# Designing an antibody Fv against a STAS domain-containing protein

The target is a STAS domain-containing protein from Gammaproteobacteria.

Target sequence: MNTIKDDKYMVVYQPEQANIIFSGSFMLNGTSAYEPILELMKTAAEEQTINPLTIDIRQLQFINSSGINMMTKFVMYITEVKQLKTEVILLITQTTTWQRKLSINLQRLMPSLQEKLA

Starting Fv, with each chain numbered sequentially: VH: EVQLQQSGTVLARPGASVKMSCEASGYTFTNDFIHWLKKRPGQGLEWIGTIFPQFGKTSYNQRFKGKAKLTAVTSTSTAYMELSSLTNEDSAVYYCTREPPPGADEEYTVYWGQGTTLTVSS VL: DIQMTQTTSSLSASLGDRVTISCRASQDISGFLTWYQQKPDGTVKLLIYYADELKSGVPSRFSGSGSGTDYSLTISNLEQEDVANYFCQQDKSSVLTFGGGTKLEIK

This is the structural model for those sequences.
């Protein structure tokens, strides 16, 4: 399953491009509601052994605190739970304060995570 | 209301160790970053390190690796910092701060403790 | 590390004045700057985030501006309660760094 879609948001995993694209507004109720998205991201991290996995959030308009926690669980899955060698690039929009704060927090948990501005 | 209560003033001798605390009330520690900062007179604040309590994950300023050790106990909502091998350079006020996640459902903020004064003298 | 510099360590002004406090970064921080107020009792409050966003509940006489490496906090119509130490923090990197602070006093 490579796409998770709702009226307000979408997540698309593109295996050939090593890319996960987030778009729309993520206001899911509670941590368990994010579990399908977290599992998609875990699968992508395990599959992408050669090219860096890009997490593209440039079209991500809003994400609540539960969604942020899902992102932190993702990087902890890579670094602590599985100790995967997967390289991760977070692709963000320079003008969005919360995306920058997310990038900083994720880099504290996964120092090898790279930020790209577009 | 969120409050960060830090432990009281410490007088210590060179070579000793000290463990100071930062207790939170009114919220759960698990999803936030807890930062520790050092303030000496006439100097700006220095970042010592950060702990993410959910996983006990720490990140340290290279200058404080081996000097500081950060821990947290989520059941009591308390973060701790231990400073070892104390010298006069460790005499300072130490702050803990809480930085919540940057979710769109809350306005950005940072909460501060009142500070703990450490004096190291022979 | 990104160094933050506040060249003015203390500032004296009169009630009703407009004062400007400067903060300079050693490299471009793209507006990722936070301003704090520490009152004489030690209480620290966040005033401005992302260089120019006024935190809710902070009086509108406070404003932030700047870009690149150069940033300013402006206090218009100065009041007695504004006696405090004002310091900046960059949010560009995961290594936190702070300006040295500017102590504001009322004549």
């Amino acid at each position: 399953m490579n796409t998770i879609k709702d009226d307000k948001y979408m997540v698309v995993y593109q295996p050939e491009q090593a890319n996960i694209i987030f778009s729309g507004s993520f206001m899911l109720n509670g941590t368990s509601a994010y579990e399908p998205i977290l599992e998609l991201m875990k699968t992508a991290a395990e599959e992408q052994t050669i090219n860096p996995l890009t997490i593209d959030i440039r079209q991500l308009q809003f994400i609540n605190s539960s969604g942020i926690n899902m992102m932190t669980k993702f990087v902890m899955y890579i670094t602590e739970v599985k100790q995967l060698k997967t390289e991760v690039i977070l692709l963000i929009t320079q003008t969005t304060t919360w995306q920058r704060k997310l990038s900083i927090n994720l880099q504290r948990l996964m120092p090898s995570l790279q930020e790209k501005l577009a | 209301e969120v409050q960060l209560q830090q432990s009281g003033t410490v007088l210590a001798r060179p070579g000793a160790s000290v463990k100071m605390s930062c207790e939170a009330s009114g919220y759960t520690f698990t999803n936030d970053f807890i930062h520790w900062l050092k303030k000496r007179p006439g100097q700006g604040l220095e970042w010592i390190g950060t702990i993410f309590p959910q996983f006990g994950k720490t990140s340290y300023n290279q200058r404080f690796k081996g000097k500081a050790k950060l821990t947290a106990v989520t059941s009591t909502s308390t973060a701790y910092m231990e400073l070892s091998s104390l010298t006069n350079e460790d005499s300072a006020v130490y702050y803990c701060t809480r930085e919540p996640p940057p979710g769109a459902d809350e306005e950005y903020t940072v909460y501060w403790g009142q500070g703990t004064t450490l004096t190291v003298s022979s | 590390d990104i160094q933050m510099t506040q060249t003015t360590s203390s500032l004296s002004a009169s009630l009703g004045d407009r004062v400007t406090i400067s903060c300079r970064a050693s490299q471009d921080i793209s507006g990722f700057l936070t301003w704090y107020q520490q009152k004489p009792d030690g209480t620290v409050k966040l005033l401005i985030y992302y260089a120019d966003e006024l935190k809710s509940g902070v009086p509108s006489r406070f404003s932030g501006s700047g870009s690149g490496t150069d940033y300013s906090l402006t206090i218009s119509n100065l009041e007695q309660e504004d006696v405090a130490n004002y310091f900046c923090q960059q949010d560009k990197s995961s290594v936190l760094t702070f300006g040295g602070g500017t102590k504001l006093e009322i004549k």

Every structure and outcome here is a computed prediction, and none has been tested in the laboratory.

## 1. H:E99W

Let's begin in CDR-H3, writing H: and L: for the antibody's heavy and light chains and leaving target residues unprefixed. H:E99 forms a salt bridge with K101, on a target helix, and H:E99W replaces the acid with a bulky aromatic ring.

Predicted affinity decreases. The tryptophan only grazes K101, so we have probably given up a charge pair for almost no packing. The starting design remains our baseline.

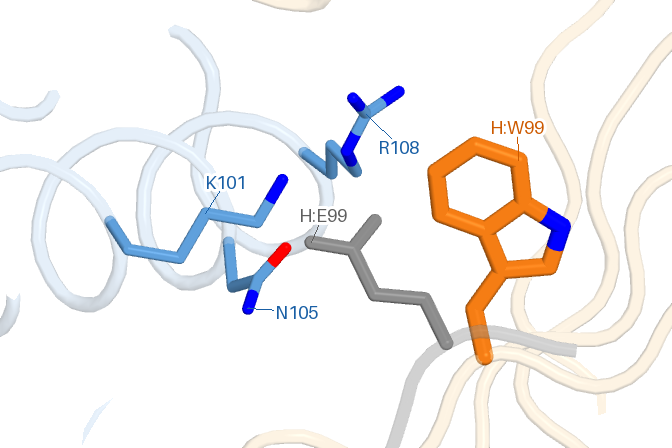
H:E99W near K101, N105 and R108, with the old side chain in gray, the new one in orange and target residues in blue. Throughout, dashed lines are the polar contacts of just the one model drawn; the text follows the consensus of the predictions, so the two can differ.

## 2. H:S59G/H:E99V/L:D91G

K101 has a second salt-bridge partner, L:D91 in CDR-L3. This variant replaces both acids with uncharged residues, and also puts glycine at H:S59, a CDR-H2 position with no consistent target contact.

The combination is predicted to weaken binding greatly. The complex cannot be placed with confidence, so we have no new contacts to read. Leaving K101 without either partner is a plausible cause, although three simultaneous mutations prevent us from separating the effects. We keep the baseline.

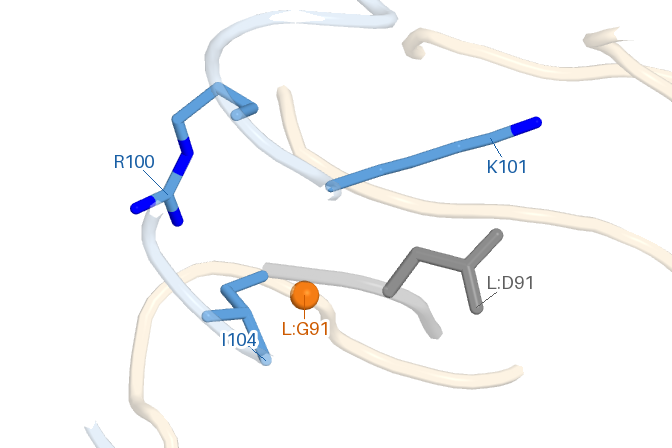
The site of L:D91G, with R100, K101 and I104.

## 3. H:F33G/H:Y108F/L:F32L

Now consider three aromatic residues. H:F33, in CDR-H1, packs against N105, R108 and L109. H:Y108, in CDR-H3, brushes K101, and L:F32, in CDR-L1, rests on T97 and R100.

With all three changed, predicted affinity decreases. H:F108 and L:L32 both lie against K101, and H:F52 picks up R108, but H:G33 has no lasting contact. Removing a ring that covered three helical residues looks like the main cost, though that mutation is not tested alone. None of these changes is kept.

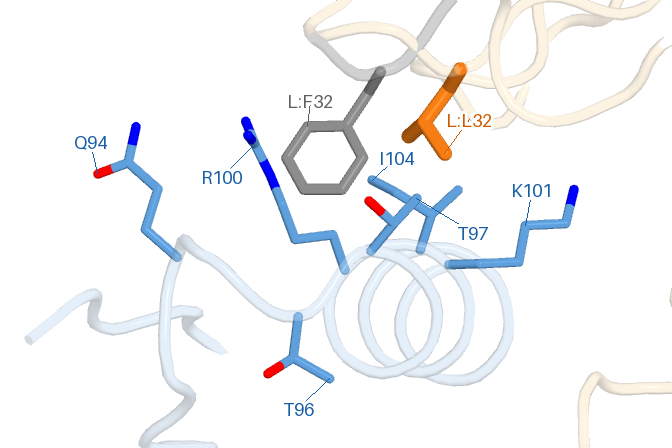
L:F32L alongside T97, R100, K101 and I104.

## 4. H:F55D

In CDR-H2, H:F55 sits against M76, a hydrophobic side chain on a target helix. Here it becomes aspartate.

This mutation is predicted to weaken binding. The aspartate still reaches M76, as H:F52 now does, but it also brings a negative charge close to E80. Repulsion, together with a poorer match for methionine, would explain the result. The phenylalanine stays.

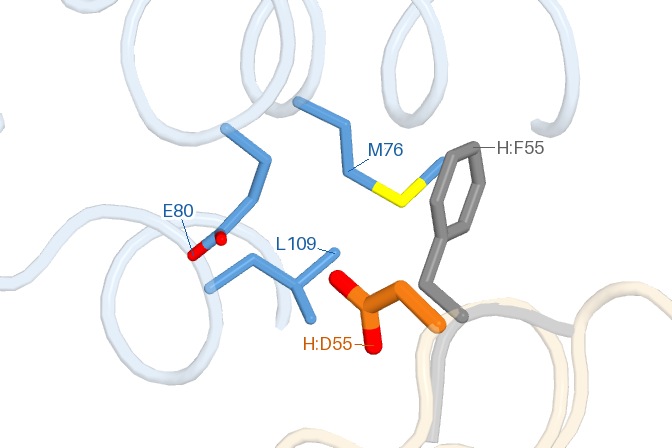
H:F55D with M76, E80 and L109.

## 5. L:Y50Q

Over in CDR-L2, the ring of L:Y50 leans on T97. We exchange it for glutamine, which is smaller, flexible and polar.

Predicted affinity increases, and this variant becomes the baseline. Yet the glutamine makes no consistent contact with the target, so the contacts do not explain the gain.

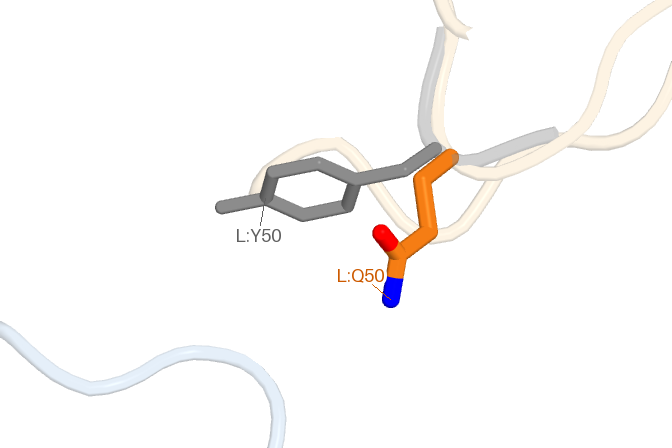
L:Y50Q, with the old binder overlaid on the new pose and no target residue near enough to draw.

## 6. H:P101L/H:A104S/L:S94T

Two of these mutations are in CDR-H3. H:P101 touches I68, while H:A104 packs against F62 and forms a backbone-to-backbone hydrogen bond with I63 in a target loop. L:S94, in CDR-L3, only skims R108 in the current baseline.

Together they are predicted to strengthen binding, and we carry all three forward. H:L101 spans I68 and N105. H:S104 keeps the backbone bond, adds another hydrogen bond to the I63 backbone and meets W98. L:T94 settles against Q107 and R108. Elsewhere, H:F52 and H:F55 reach T72 and H:Q54 hydrogen-bonds to N69, while H:D105 loses its contacts with N64 and S65.

Each new side chain is modestly larger, so the gain may come from filling gaps and satisfying a backbone polar group. The credit belongs to the set.

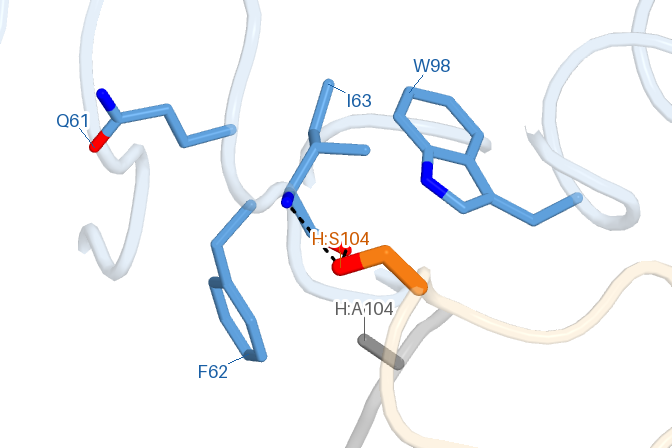
H:A104S beside Q61, F62, I63 and W98.

## 7. H:Y108L/L:F32L/L:Q50Y

In this baseline, H:Y108 both packs against K101 and hydrogen-bonds to it, L:F32 lies on R100, and L:Q50 now touches T97. We turn the first two into leucines and restore tyrosine at the third.

Again, predicted affinity increases, giving us a new baseline. The leucines maintain the packing on K101 and R100, L:Y50 covers both T97 and K101, and L:S30 gains a hydrogen bond to R100. The H:Q54 bond to N69 and the H:F55 contact with T72 disappear.

Perhaps the smaller leucines let this helix fit more snugly. Notice that L:F32L also appeared in unfavorable variant 3, and that removing L:Y50 helped in variant 5. Their value may depend on their neighbors, or the accompanying mutations may dominate.

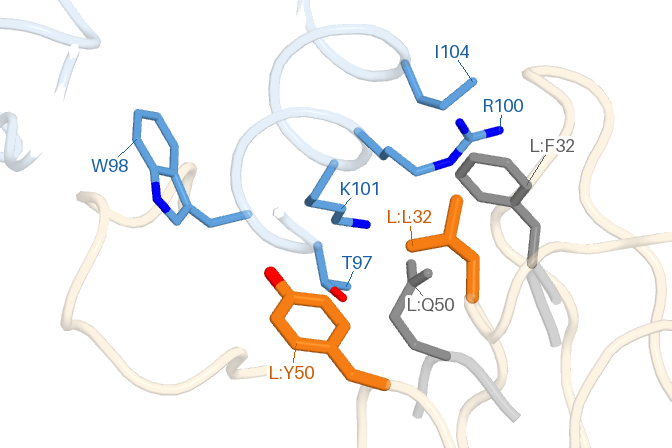
L:Q50Y and L:F32L near T97, W98, R100, K101 and I104.

## 8. H:S59G/L:S30N/L:L96K

This variant changes L:S30, with its hydrogen bond to R100, and L:L96, a CDR-L3 residue that just reaches R108. It also repeats the glycine at H:S59, which still has no regular partner.

Predicted affinity is essentially unchanged, so the baseline stands. H:G59 stays out of contact, L:N30 trades the hydrogen bond for packing, and L:K96 puts positive charge near K101 and R108. That looks unfavorable, and the contacts do not explain why it is tolerated. Tolerance of H:S59G here does point toward the lost acids as the problem in variant 2.

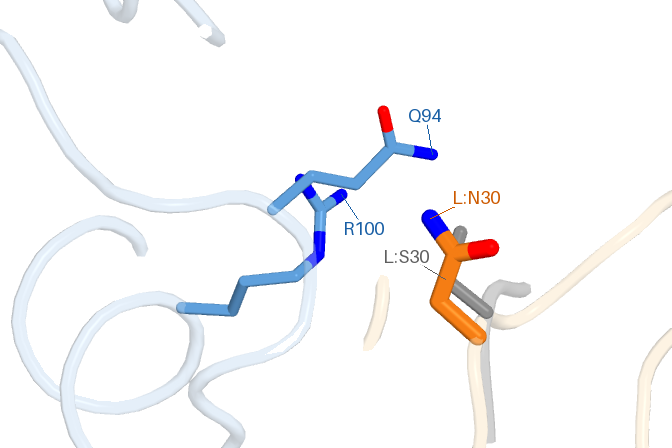
L:S30N with Q94 and R100.

## 9. L:K92L

L:K92, in CDR-L3, holds a positive charge close to the similarly charged R100. What happens when it becomes leucine?

There is no appreciable change in predicted affinity. The charge is gone, but leucine makes only glancing contact with R100 and I104. Possibly the flexible lysine was paying little penalty to begin with. We retain it.

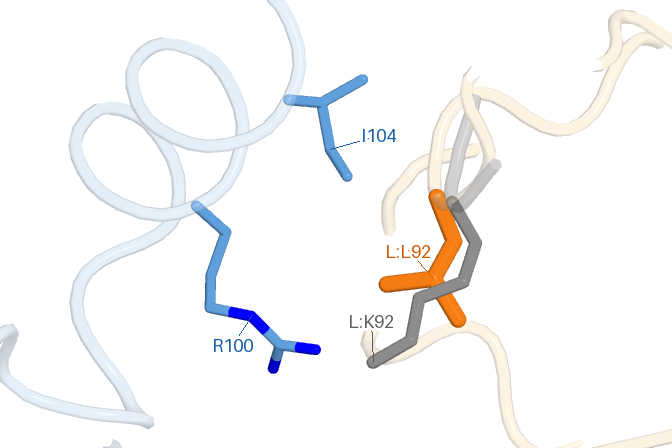
L:K92L next to R100 and I104.

## 10. H:D105L

Back in CDR-H3, H:D105 now rests against F62. Leucine offers that ring a nonpolar neighbor of similar size.

Predicted affinity holds steady. The leucine keeps F62 and also reaches M27, but the extra hydrophobic contact apparently adds little, and the baseline does not move.

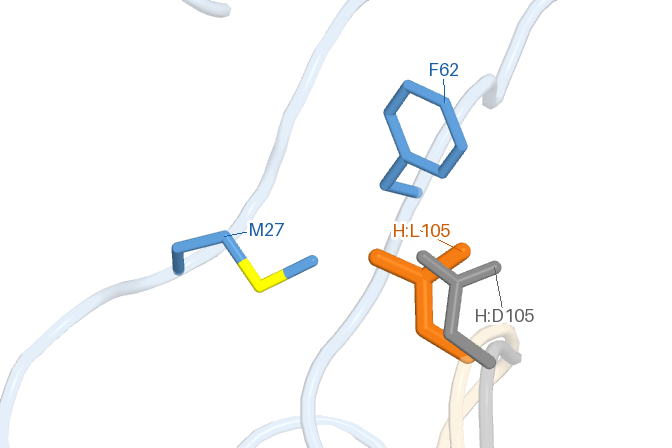
H:D105L with M27 and F62.

## 11. H:G103T/H:S104E/L:Y50T

H:G103, in CDR-H3, lightly touches I63, N64, S65 and I68. Next door, H:S104 packs against F62 and W98 and makes two hydrogen bonds to the I63 backbone. L:Y50 covers T97 and K101.

Replacing all three is predicted to weaken binding. H:T103 packs against N64 and S65, but H:E104 retains only W98, and L:T50 scarcely reaches T97. The L:S30 bond to R100 also goes. New contacts from H:N31, H:Q54 and H:F55, to S65, N69 and T72 respectively, do not make up the difference.

A likely explanation is that larger side chains disturb the close pairing with I63, although the light-chain mutation may contribute. We stay with the baseline.

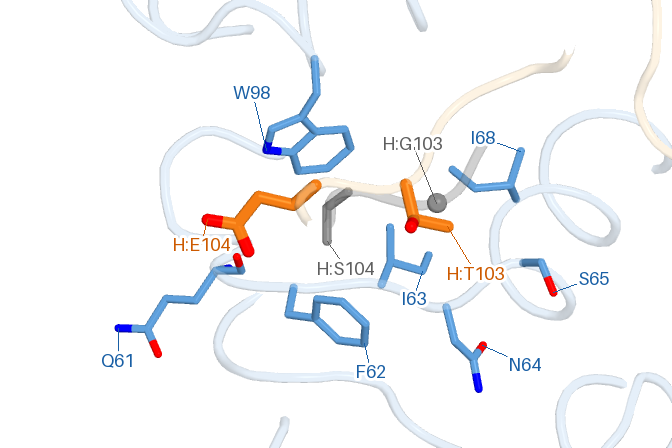
H:S104E and H:G103T among Q61, F62, I63, N64, S65, I68 and W98.

## 12. H:T50R/L:Y50F/L:T94I

H:T50, in CDR-H2, is at the edge of contact with R108. L:T94 packs against Q107 and R108, with a backbone hydrogen bond to the latter, and L:Y50 lies across T97 and K101.

This set leaves predicted affinity about where it was, and we do not adopt it. L:F50 preserves the ring's contacts, suggesting that the hydroxyl is dispensable. H:R50 packs against R108 despite their like charges, while L:I94 merely brushes Q107. H:E99 gains a salt bridge to R108 and H:Q54 bonds to N69, but L:S30 loses its bond to R100. Gains and losses may simply cancel.

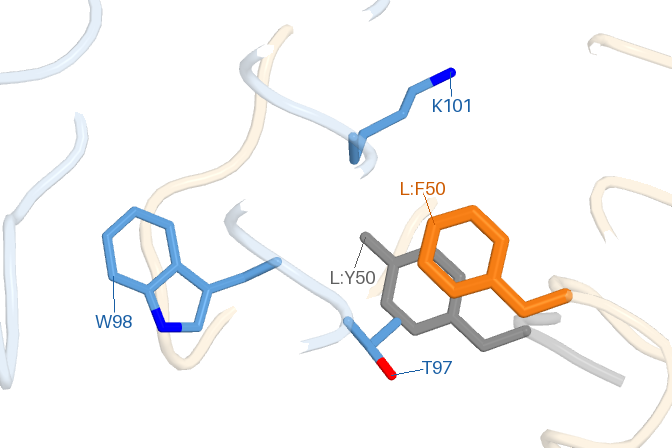
L:Y50F beside T97, W98 and K101.

## 13. H:P102F

H:P102, in CDR-H3, makes only faint contact with I68 and N105 in the baseline. Here it becomes phenylalanine.

The mutation is predicted to have little effect on binding. Even this large ring only skims S65 and I68, so its bulk seems to find no pocket to fill. Proline stays.

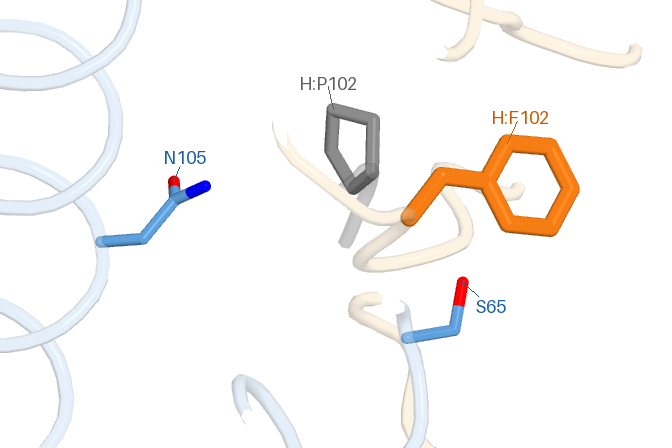
H:P102F with S65 and N105.

## 14. L:K92Y

We return to L:K92, the lysine near R100, this time with tyrosine.

Predicted affinity is much the same. Tyrosine grazes I104, and L:S30 loses its hydrogen bond to R100. As with leucine, removing the charge brings no clear benefit, suggesting a permissive position. The baseline is unchanged.

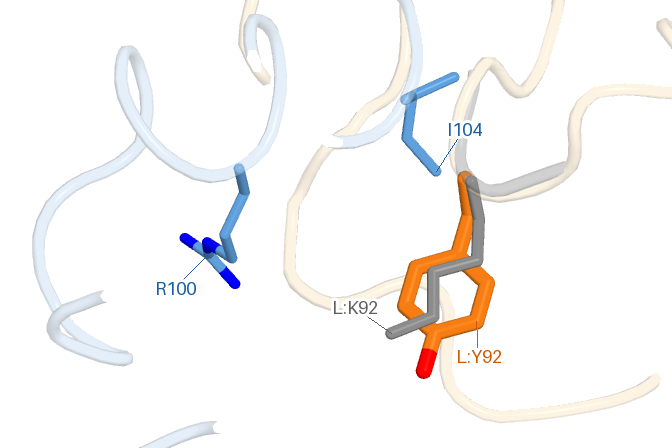
L:K92Y near R100 and I104.

## What this target wants from a binder

The best design is variant 7, which differs from the start by H:P101L/H:A104S/H:Y108L/L:F32L/L:S94T. Its interface is modelled with confidence, and its predicted affinity is far higher than that of the starting Fv.

Final sequence: VH: EVQLQQSGTVLARPGASVKMSCEASGYTFTNDFIHWLKKRPGQGLEWIGTIFPQFGKTSYNQRFKGKAKLTAVTSTSTAYMELSSLTNEDSAVYYCTREPLPGSDEELTVYWGQGTTLTVSS VL: DIQMTQTTSSLSASLGDRVTISCRASQDISGLLTWYQQKPDGTVKLLIYYADELKSGVPSRFSGSGSGTDYSLTISNLEQEDVANYFCQQDKSTVLTFGGGTKLEIK

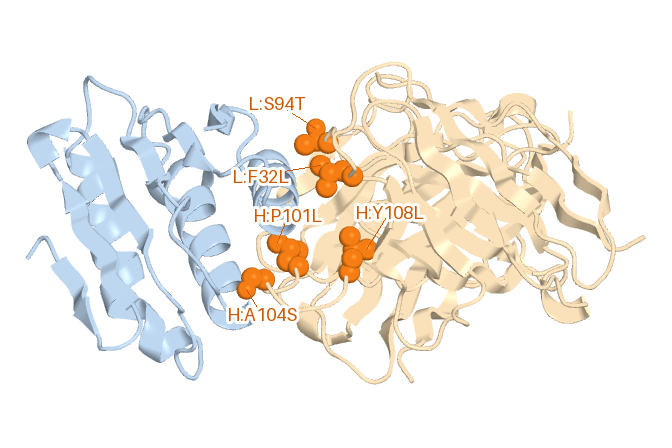
The final complex, with the target in pale blue, the binder in pale orange and side chains that differ from the start as orange spheres.

The predictions favor acids at H:E99 and L:D91 to pair with K101, with H:L108, L:L32 and L:Y50 packing around T97, R100 and K101. They favor aromatic rings at H:F33, against N105, R108 and L109, and at H:F55, against M76, where nearby H:K57 complements E80.

In CDR-H3, they favor a hydrophobic H:L101 against I68 and N105, and small residues at H:G103 and H:S104 that preserve the hydrogen bonds to I63. L:T94 supplies compact packing on Q107 and R108. Most of these preferences come from grouped mutations, so they are best read together.

What the predictions discourage is stripping acids from around K101, placing an acid near E80 and, less certainly, removing the H:F33 ring or crowding the I63 loop. The larger or more hydrophobic side chains tried at L:K92, H:P102 and H:D105 bring no clear predicted gain.